Target, a YEATS domain-containing protein from Archaea: MEEFKFNNYSRFVRKRGDYYWFVWKVFMDEPAEKTEKVESVEYRLHETFPNPIRTVEDRDSRFALKAMGWGEFLIFITVFLKDGTEVHTEYDLDLDKPWPDDDLMKDTDF

Starting antibody Fv: VH: EVQLQQSGPDLVKPGASVKISCKTSGYNFSVRLMHWVKQSHGKSLEWIGGIFPLIEDTSYNQKFKDKATMTVDKSSSTGYMELRSLTSEDSAVYYCTRISGSSISKGAFDYWGQGTLVTVSS VL: DIQMTQTTSSLSASLGDRVTITCSASQGISNYLNWYQQKPDGTVKLLIYYASNLQSGVPSRFSGSGSGTDYSLTISNLEPEDIATYYCQQSYSTPLTFGGGTKLEIK

Co-folded model of the target and the binder:
Amino acid sequence: MEEFKFNNYSRFVRKRGDYYWFVWKVFMDEPAEKTEKVESVEYRLHETFPNPIRTVEDRDSRFALKAMGWGEFLIFITVFLKDGTEVHTEYDLDLDKPWPDDDLMKDTDF
Amino acid sequence: EVQLQQSGPDLVKPGASVKISCKTSGYNFSVRLMHWVKQSHGKSLEWIGGIFPLIEDTSYNQKFKDKATMTVDKSSSTGYMELRSLTSEDSAVYYCTRISGSSISKGAFDYWGQGTLVTVSS
Amino acid sequence: DIQMTQTTSSLSASLGDRVTITCSASQGISNYLNWYQQKPDGTVKLLIYYASNLQSGVPSRFSGSGSGTDYSLTISNLEPEDIATYYCQQSYSTPLTFGGGTKLEIK
Repeated sequence: MEEFKFNNYSRFVRKRGDYYWFVWKVFMDEPAEKTEKVESVEYRLHETFPNPIRTVEDRDSRFALKAMGWGEFLIFITVFLKDGTEVHTEYDLDLDKPWPDDDLMKDTDF
Repeated sequence: EVQLQQSGPDLVKPGASVKISCKTSGYNFSVRLMHWVKQSHGKSLEWIGGIFPLIEDTSYNQKFKDKATMTVDKSSSTGYMELRSLTSEDSAVYYCTRISGSSISKGAFDYWGQGTLVTVSS
Repeated sequence: DIQMTQTTSSLSASLGDRVTITCSASQGISNYLNWYQQKPDGTVKLLIYYASNLQSGVPSRFSGSGSGTDYSLTISNLEPEDIATYYCQQSYSTPLTFGGGTKLEIK
């Protein structure tokens, strides 16, 4: 059974009211020859998110999903392969995992 | 499994200070708030304050602002609370606890340390 | 500050009984109300959060209800391990505050 590794980065943004807010990005942490087999990735987020089921087709971003939130949770992941098979896995969101390059946060889509 | 392990009981003299530790495991310490609670002589529970370890942001109950200081060591996943200028009124059991979610208020204390008895002798 | 009141400080009941413990707040707290169990050895455990949600690992004989200022904890079939003191606590705003506790004893 084929397995796909995932990873995330996060950055604390601000305290707003009583909440501590982060921006984060989860993505498929695999080389191109493996991501080429993938058609899309479906991320199932915590029920508190609006539209918690989100599908990403952008291979160039390594199927990255960006979001803003205030808690860690288990992300349920379905990888849809080009051959029609599905691979299910999970990822524990880690809010204490800074971007390796500070310039990533200049990508201001939050 | 989430665990919070507190330092053992202390017998201290009036006017001195005591520092209680709370070593944690089983969760991401830096991004979860740690709170401290006082239980006076077999009765009421009082909230002392909470700390967000990642940025060391503190929120104190005004009653304890001049008595307690909360700190953390992120590398050891350990929180601390120092009580200063001890009097007999500070004799109590002190708990560390974690609040659910990432709010200082809107959550529940889902895991508790075992408590630390502080006795201030005369 | 929001004052939490448990008017019953001590309660005696028999094994198998249905027991109800009450708690009131000095203002509306919009169901931000939690219940804790403290065993005689000092161990504290969350039972109920957000007025009515059962914490994971807590027996289903525990339930919470209420709204506004008035809340209740119910034990539907009292067991020996339920000998403890029960505290309500509001999580609506800081400073976070607790009720005075209700000590439950078996007859």

The site comprises Phe12, Lys15, Tyr19, Tyr20 and Phe22 on strands, and Asp18, Trp70, Glu72, Asp94, Leu95 and Asp96 in loops. Initially, CDR-H1 faces the acidic group of Glu72, Asp94 and Asp96, CDR-H2 covers Phe12, Tyr20 and Phe22, and CDR-H3 runs alongside Asp18 to Tyr20 and Trp70.

All structures and binding outcomes here are computed predictions, not measurements. Heavy- and light-chain residues carry the prefixes H: and L:, with sequential numbering along each chain; target residues have no prefix. Each mutant is built on and compared with the best design so far, called the template.

## Mutant 1

H:F52Y, H:L54V, H:I55V and H:S59A alter CDR-H2. Originally, H:Phe52, H:Leu54 and H:Ile55 together cover Phe12, Tyr20 and Phe22, while H:Ser59 grazes Lys15. The mutant ranks worse. H:Tyr52 misses Phe12, and the backbone hydrogen bond from H:Ser102 to Tyr20 disappears. The added hydroxyl and shorter valines may fit this aromatic patch less closely.

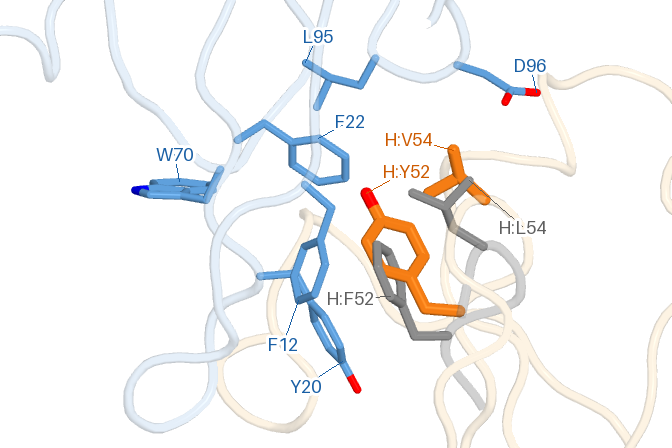
H:F52Y and H:L54V near Phe12, Tyr20 and Phe22, with old side chains in gray, new ones in orange and target residues in blue. The close-ups each come from a single predicted structure, whose polar contacts are dashed; some don't hold up in repeat predictions, and the text doesn't count them.

## Mutant 2

H:L33V shortens a CDR-H1 residue resting on Tyr20. H:S102A removes the hydroxyl from a CDR-H3 residue that hydrogen-bonds to the backbones of Tyr20 and Trp70. The pair comes out ahead in the prediction and becomes the template. H:Val33 still reaches Tyr20, and H:Ala102 bonds to Tyr20 and Trp70 through its own backbone. Closer backbone pairing may outweigh the loss of Asp18 bonds from H:Ser103 and H:Lys106.

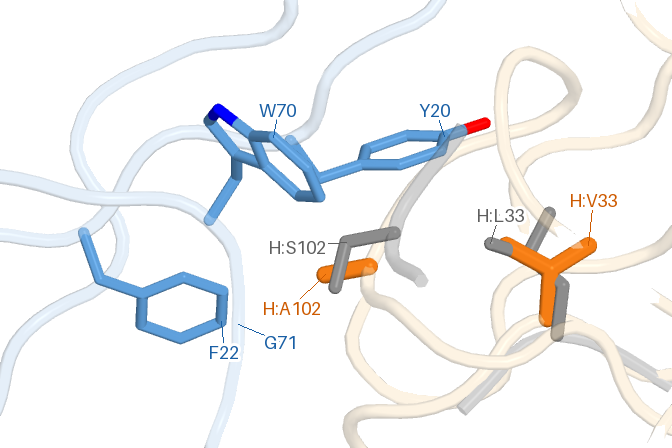
H:S102A and H:L33V with Tyr20, Phe22 and Trp70.

## Mutant 3

H:S30N replaces a serine now only brushing Asp96. H:I104L changes a residue that pairs with the Asp18 backbone and lies against Asp18 and Tyr20. This mutant ranks better, and both mutations are kept. H:Asn30 packs against Asp96 and hydrogen-bonds to it, while H:Leu104 retains Asp18 but releases Tyr20. The longer reach of the amide toward the carboxylate plausibly helps.

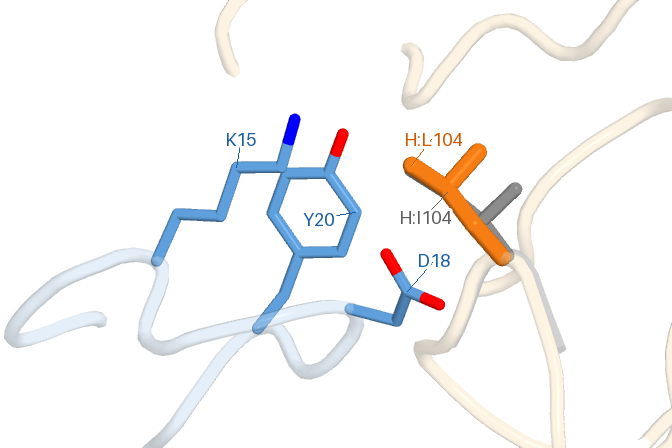
H:I104L beside Asp18 and Tyr20.

## Mutant 4

H:F52L removes the ring contacting Phe12, Tyr20 and Phe22, and H:S105D replaces a hydrogen-bond partner of Asp18. The prediction puts the mutant behind. H:Leu52 reaches only Tyr20, and H:Asp105 brings a negative charge close to Asp18. Reduced aromatic packing and charge repulsion could each contribute.

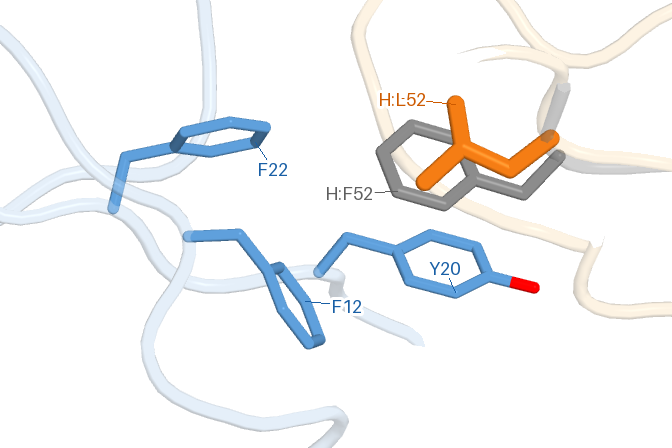
H:F52L with Phe12, Tyr20 and Phe22.

## Mutant 5

H:N28T, H:I55N, H:D57Q and H:S59G span CDR-H1 and CDR-H2. In the template, H:Asn28 hydrogen-bonds to Glu72 and Asp94, H:Ile55 covers Phe12 and Tyr20, H:Asp57 forms a salt bridge with Lys15, and H:Ser59 bonds to that lysine too. The mutant ranks far worse. No reliable binding pose emerges, perhaps because polar and nonpolar anchors change together.

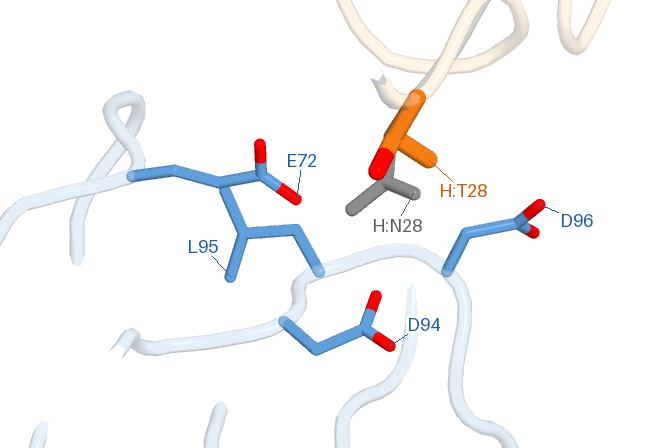
H:N28T near Glu72, Asp94 and Asp96.

## Mutant 6

H:S103T alters a CDR-H3 residue lying on Tyr19. It accompanies H:I99G, H:A108S and L:S91A, at positions without persistent target contact. The combination comes out ahead and is adopted as the template. H:Thr103 hydrogen-bonds to the Asp18 backbone and packs against Trp70 as well as Tyr19. Its added methyl group may improve the fit, although the other mutations, still off the interface, could act through loop shape.

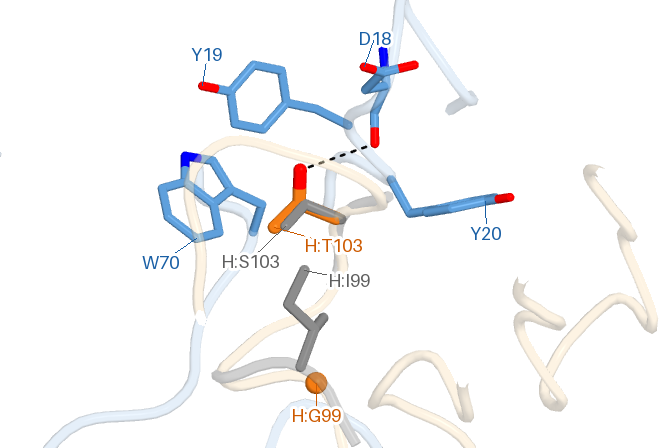
H:S103T and H:I99G with Asp18, Tyr19 and Trp70.

## Mutant 7

H:N28F, H:F52V, H:S59H and H:A102L touch every heavy-chain loop. The old residues contact Glu72 and Asp94, the aromatic patch, Lys15, and the Tyr20 and Trp70 backbones, respectively. This set falls far behind in the prediction. Its placement on the target is too uncertain to assign contacts or single out a cause.

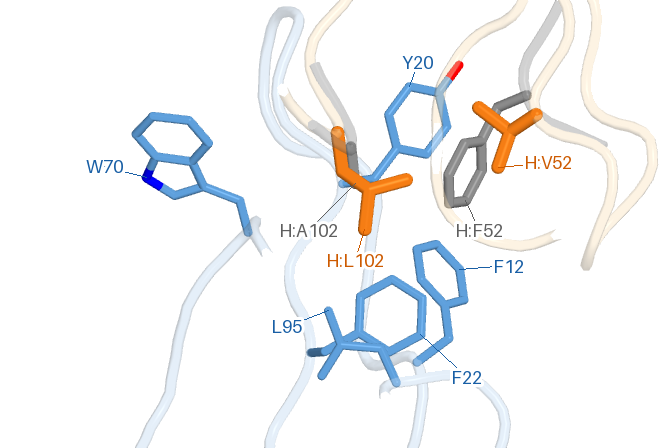
H:A102L and H:F52V near Tyr20, Phe22 and Trp70.

## Mutant 8

H:A102V enlarges the alanine paired with Tyr20 and Trp70, while L:N53T changes a CDR-L2 residue with no lasting target contact. The result ranks worse. H:Val102 touches Trp70 and Leu95 but loses the backbone pairing, and H:Asn28 trades Glu72 and Asp94 for Asp96. The branched side chain probably holds the backbones apart and shifts the antibody.

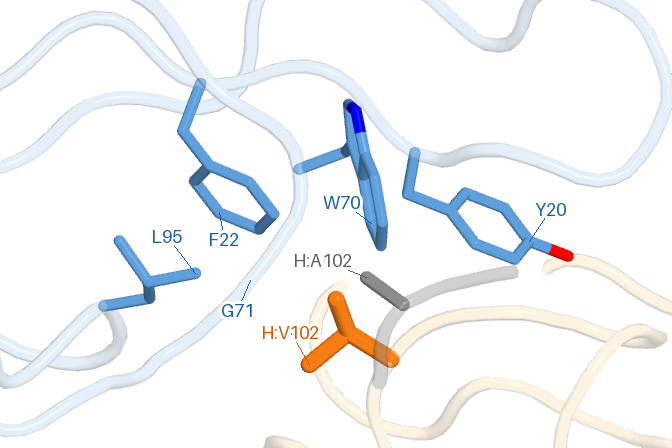
H:A102V with Tyr20, Trp70 and Leu95.

## Mutant 9

The mutations are H:N28Q, H:R32L, H:V33I and H:L104I. Beforehand, H:Asn28 bonds to Glu72 and Asp94, H:Arg32 skims Glu72, H:Val33 meets Tyr20, and H:Leu104 pairs with Asp18. The mutant comes out far behind. H:Gln28 loses the Glu72 hydrogen bond, H:Leu32 leaves the interface, and both isoleucines touch Tyr20. These modest changes do not fully explain the drop; removing a positive charge near an acidic surface may add to it.

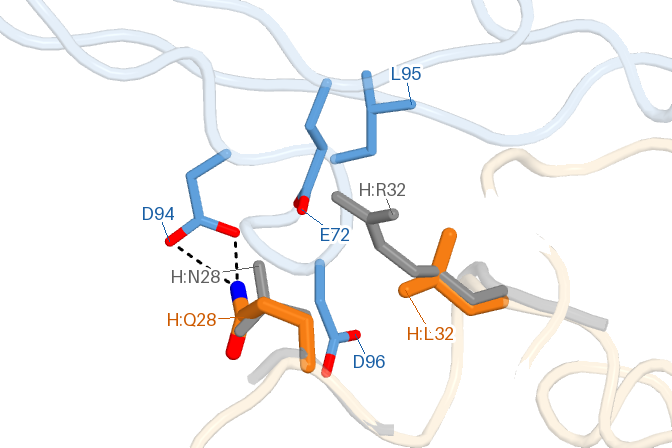
H:N28Q and H:R32L near Glu72 and Asp94.

## Mutant 10

H:N30T and H:V31I alter the Asp96 partner and its neighbor, which nestles among Phe22, Glu72, Leu95 and Asp96. H:F52L and H:L104M change residues on the aromatic patch and Asp18. Together they rank far worse. H:Ile31 keeps the valine's partners, and H:Met104 adds Tyr20, but H:Thr30 retains only its hydrogen bond. H:Leu52 again reaches just Tyr20, suggesting that leucine cannot replace the ring's broad surface.

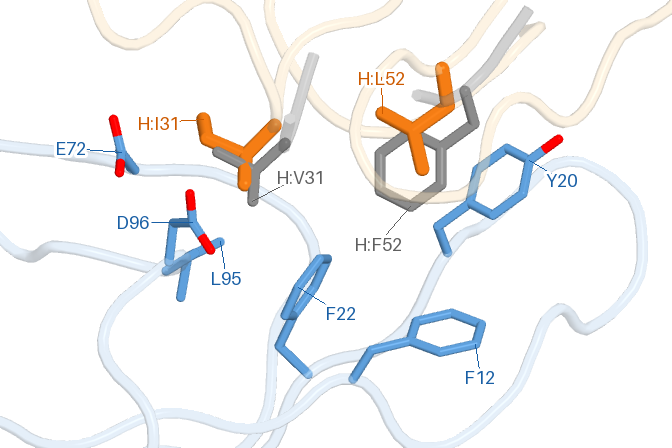
H:V31I and H:F52L with Phe12, Tyr20, Phe22 and Leu95.

## Mutant 11

H:N30H and H:D57V replace the partners of Asp96 and Lys15. H:G101Y and H:L104W add rings where glycine grazes Trp70 and leucine meets Asp18. The prediction places this mutant far behind. The rings gain contact with Trp70 and Tyr20, respectively, but the Asp96 hydrogen bond and Lys15 salt bridge vanish, and H:Phe52 leaves Phe12. The added bulk apparently fails to compensate.

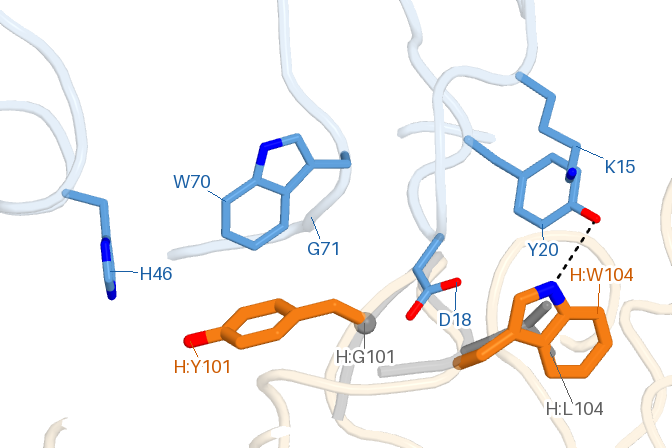
H:L104W and H:G101Y near Asp18, Tyr20 and Trp70.

## Mutant 12

H:N28T, H:A102V and H:S105G change residues bonded to Glu72 and Asp94, Tyr20 and Trp70, and Asp18, respectively; H:M34L lies outside the interface. The mutant ranks far worse. H:Thr28 only rests on Asp96, and H:Gly105 scarcely reaches Asp18. H:Val102 touches more of the target but loses the Trp70 backbone bond. Lost hydrogen bonds likely outweigh that packing and a restored salt bridge between H:Lys106 and Asp18.

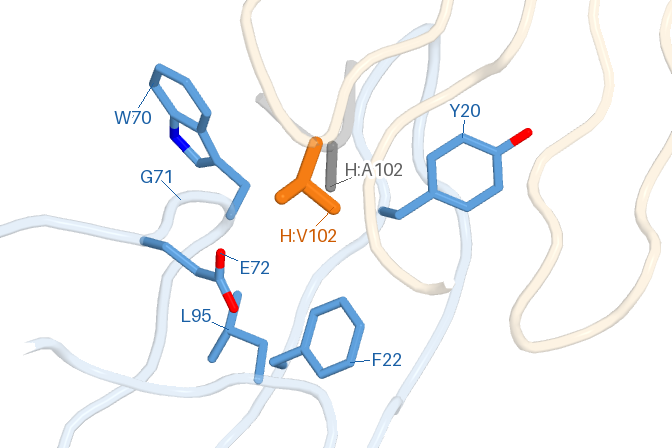
H:A102V among Tyr20, Phe22, Trp70 and Leu95.

## Mutant 13

H:I55Y enlarges a residue lying on Phe12 and Tyr20, and H:S59I removes a hydroxyl bonded to Lys15. The pair comes out far behind. H:Tyr55 touches only Phe12, which H:Phe52 and H:Leu54 no longer reach, and H:Ile59 has no stable partner. The tyrosine may crowd out its neighbors, compounding the lost hydrogen bond.

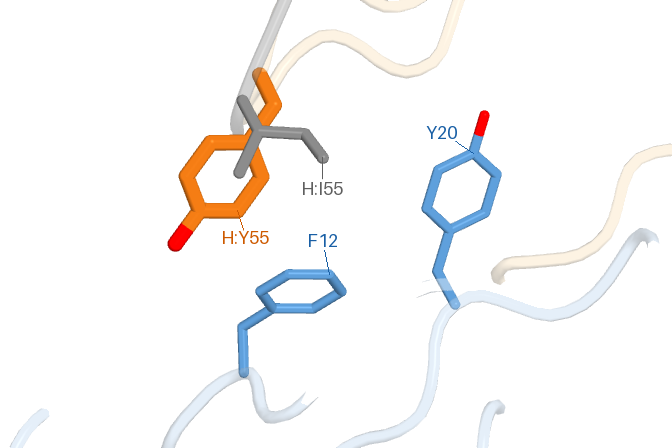
H:I55Y with Phe12 and Tyr20.

## Mutant 14

H:V31A, H:F52T, H:L54Y and H:I55S replace the nonpolar residues that collectively cover Phe12, Tyr20, Phe22 and Leu95. The ranking is far worse, and the model finds no convincing pose. Mostly smaller or more polar side chains presumably leave too little hydrophobic surface to seat the antibody.

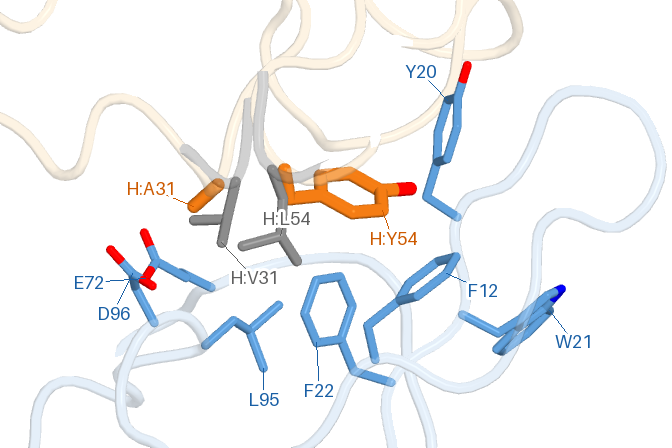
H:V31A and H:L54Y, overlaid on the template's pose, near Phe12, Phe22 and Leu95.

## Mutant 15

H:N28T and H:N30Y exchange the asparagines that bond to Glu72, Asp94 and Asp96. This mutant lands far behind in the prediction. H:Tyr30 preserves the Asp96 interactions, but H:Thr28 again makes no hydrogen bond to the target, and H:Val31 loses Glu72. Threonine seems unable to bridge Glu72 and Asp94, though the tyrosine's bulk may also matter.

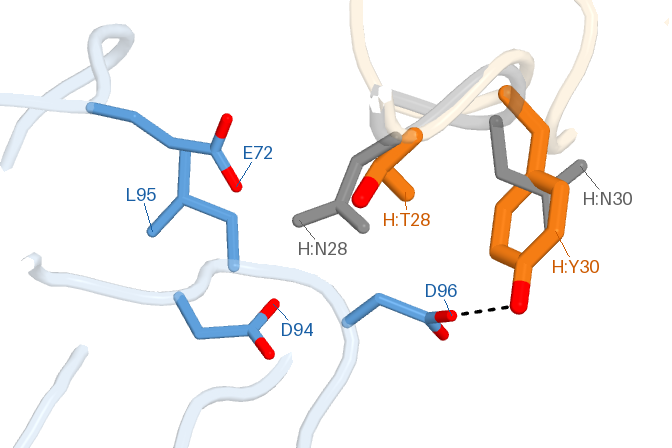
H:N28T and H:N30Y facing Glu72, Asp94 and Asp96.

## Mutant 16

H:V31S makes the residue among Phe22, Glu72, Leu95 and Asp96 polar, while H:R32L removes the arginine at the edge of Glu72. The mutant ranks far worse. H:Ser31 hydrogen-bonds to Glu72 but abandons its other partners, H:Leu32 makes no lasting contact, and H:Phe52 and H:Leu54 lose Phe12. The new bond probably cannot repay the lost packing and positive charge.

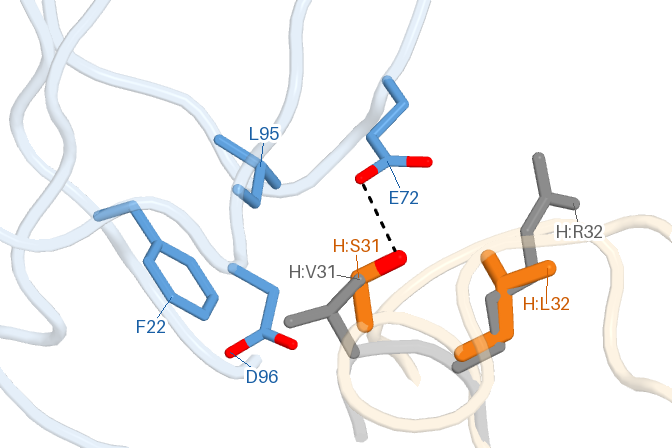
H:V31S and H:R32L with Phe22, Glu72 and Leu95.

## Mutant 17

H:G101R and H:L104Y enlarge the CDR-H3 residues beside Trp70 and Asp18. They come out far behind the template. H:Arg101 hydrogen-bonds to His46 and the Glu72 backbone, and H:Tyr104 to Tyr20. However, H:Val33 loses Tyr20 and H:Phe52 loses Phe12, as in mutant 11. Bulk at these positions may pry the other loops off the aromatic patch.

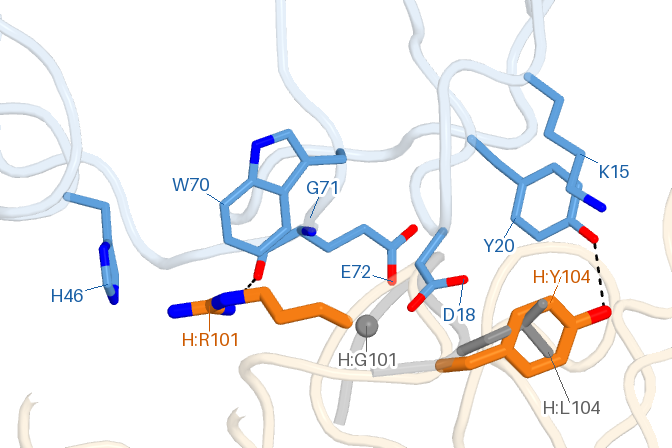
H:L104Y and H:G101R near Tyr20, His46, Trp70 and Glu72.

## Mutant 18

H:I55V trims the residue on Phe12 and Tyr20. H:T103I replaces the threonine that bonds to the Asp18 backbone and lies against Tyr19 and Trp70. The mutant ranks about level, and the template stays. H:Ile103 keeps the packing without the hydrogen bond, and H:Val55 gives up Tyr20 as H:Leu104 gains it. That bond thus appears dispensable in this setting.

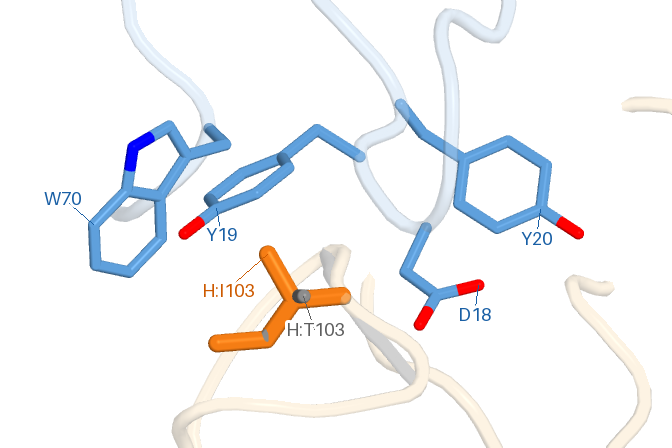
H:T103I with Asp18, Tyr19 and Trp70.

## The resulting design

The best design is mutant 6, which ranks far better than the starting antibody and has a confidently predicted interface. It carries H:S30N, H:L33V, H:I99G, H:S102A, H:S103T, H:I104L, H:A108S and L:S91A.

Final sequence: VH: EVQLQQSGPDLVKPGASVKISCKTSGYNFNVRVMHWVKQSHGKSLEWIGGIFPLIEDTSYNQKFKDKATMTVDKSSSTGYMELRSLTSEDSAVYYCTRGSGATLSKGSFDYWGQGTLVTVSS VL: DIQMTQTTSSLSASLGDRVTITCSASQGISNYLNWYQQKPDGTVKLLIYYASNLQSGVPSRFSGSGSGTDYSLTISNLEPEDIATYYCQQAYSTPLTFGGGTKLEIK

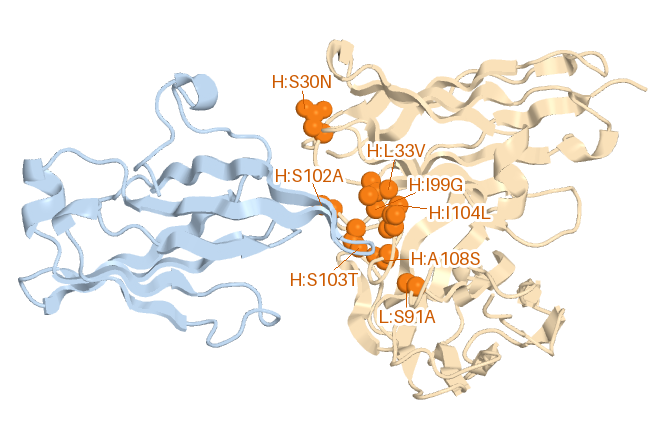
The final complex, with the target in pale blue, the antibody in pale orange and side chains that differ from the start as orange spheres.

## What the target favors

Because every mutant combines mutations, individual preferences remain inferences. On the aromatic patch of Phe12, Tyr20 and Phe22, the predictions favor H:Phe52 surrounded by aliphatic residues at H:31, H:33, H:54 and H:55. Every mutant replacing H:Phe52 ranks worse, whereas valine appears tolerated at H:55.

The charged rim suits well-placed polar groups: H:Asn28 for Glu72 and Asp94, H:Asn30 for Asp96, H:Asp57 and H:Ser59 for Lys15, and H:Ser105 for Asp18. In CDR-H3, the predictions favor backbone pairing with Asp18, Tyr20 and Trp70, supported by a small H:Ala102 and by H:Leu104, with threonine or isoleucine at H:103 against Tyr19 and Trp70.

The modelled outcomes argue against replacing H:Asn28 or H:Arg32, placing an acid beside Asp18, making the hydrophobic cluster polar, or enlarging H:101 and H:102, as well as against aromatic rings at H:55 and H:104. New contacts tend not to improve predicted binding when they come at the expense of aromatic packing or backbone pairing.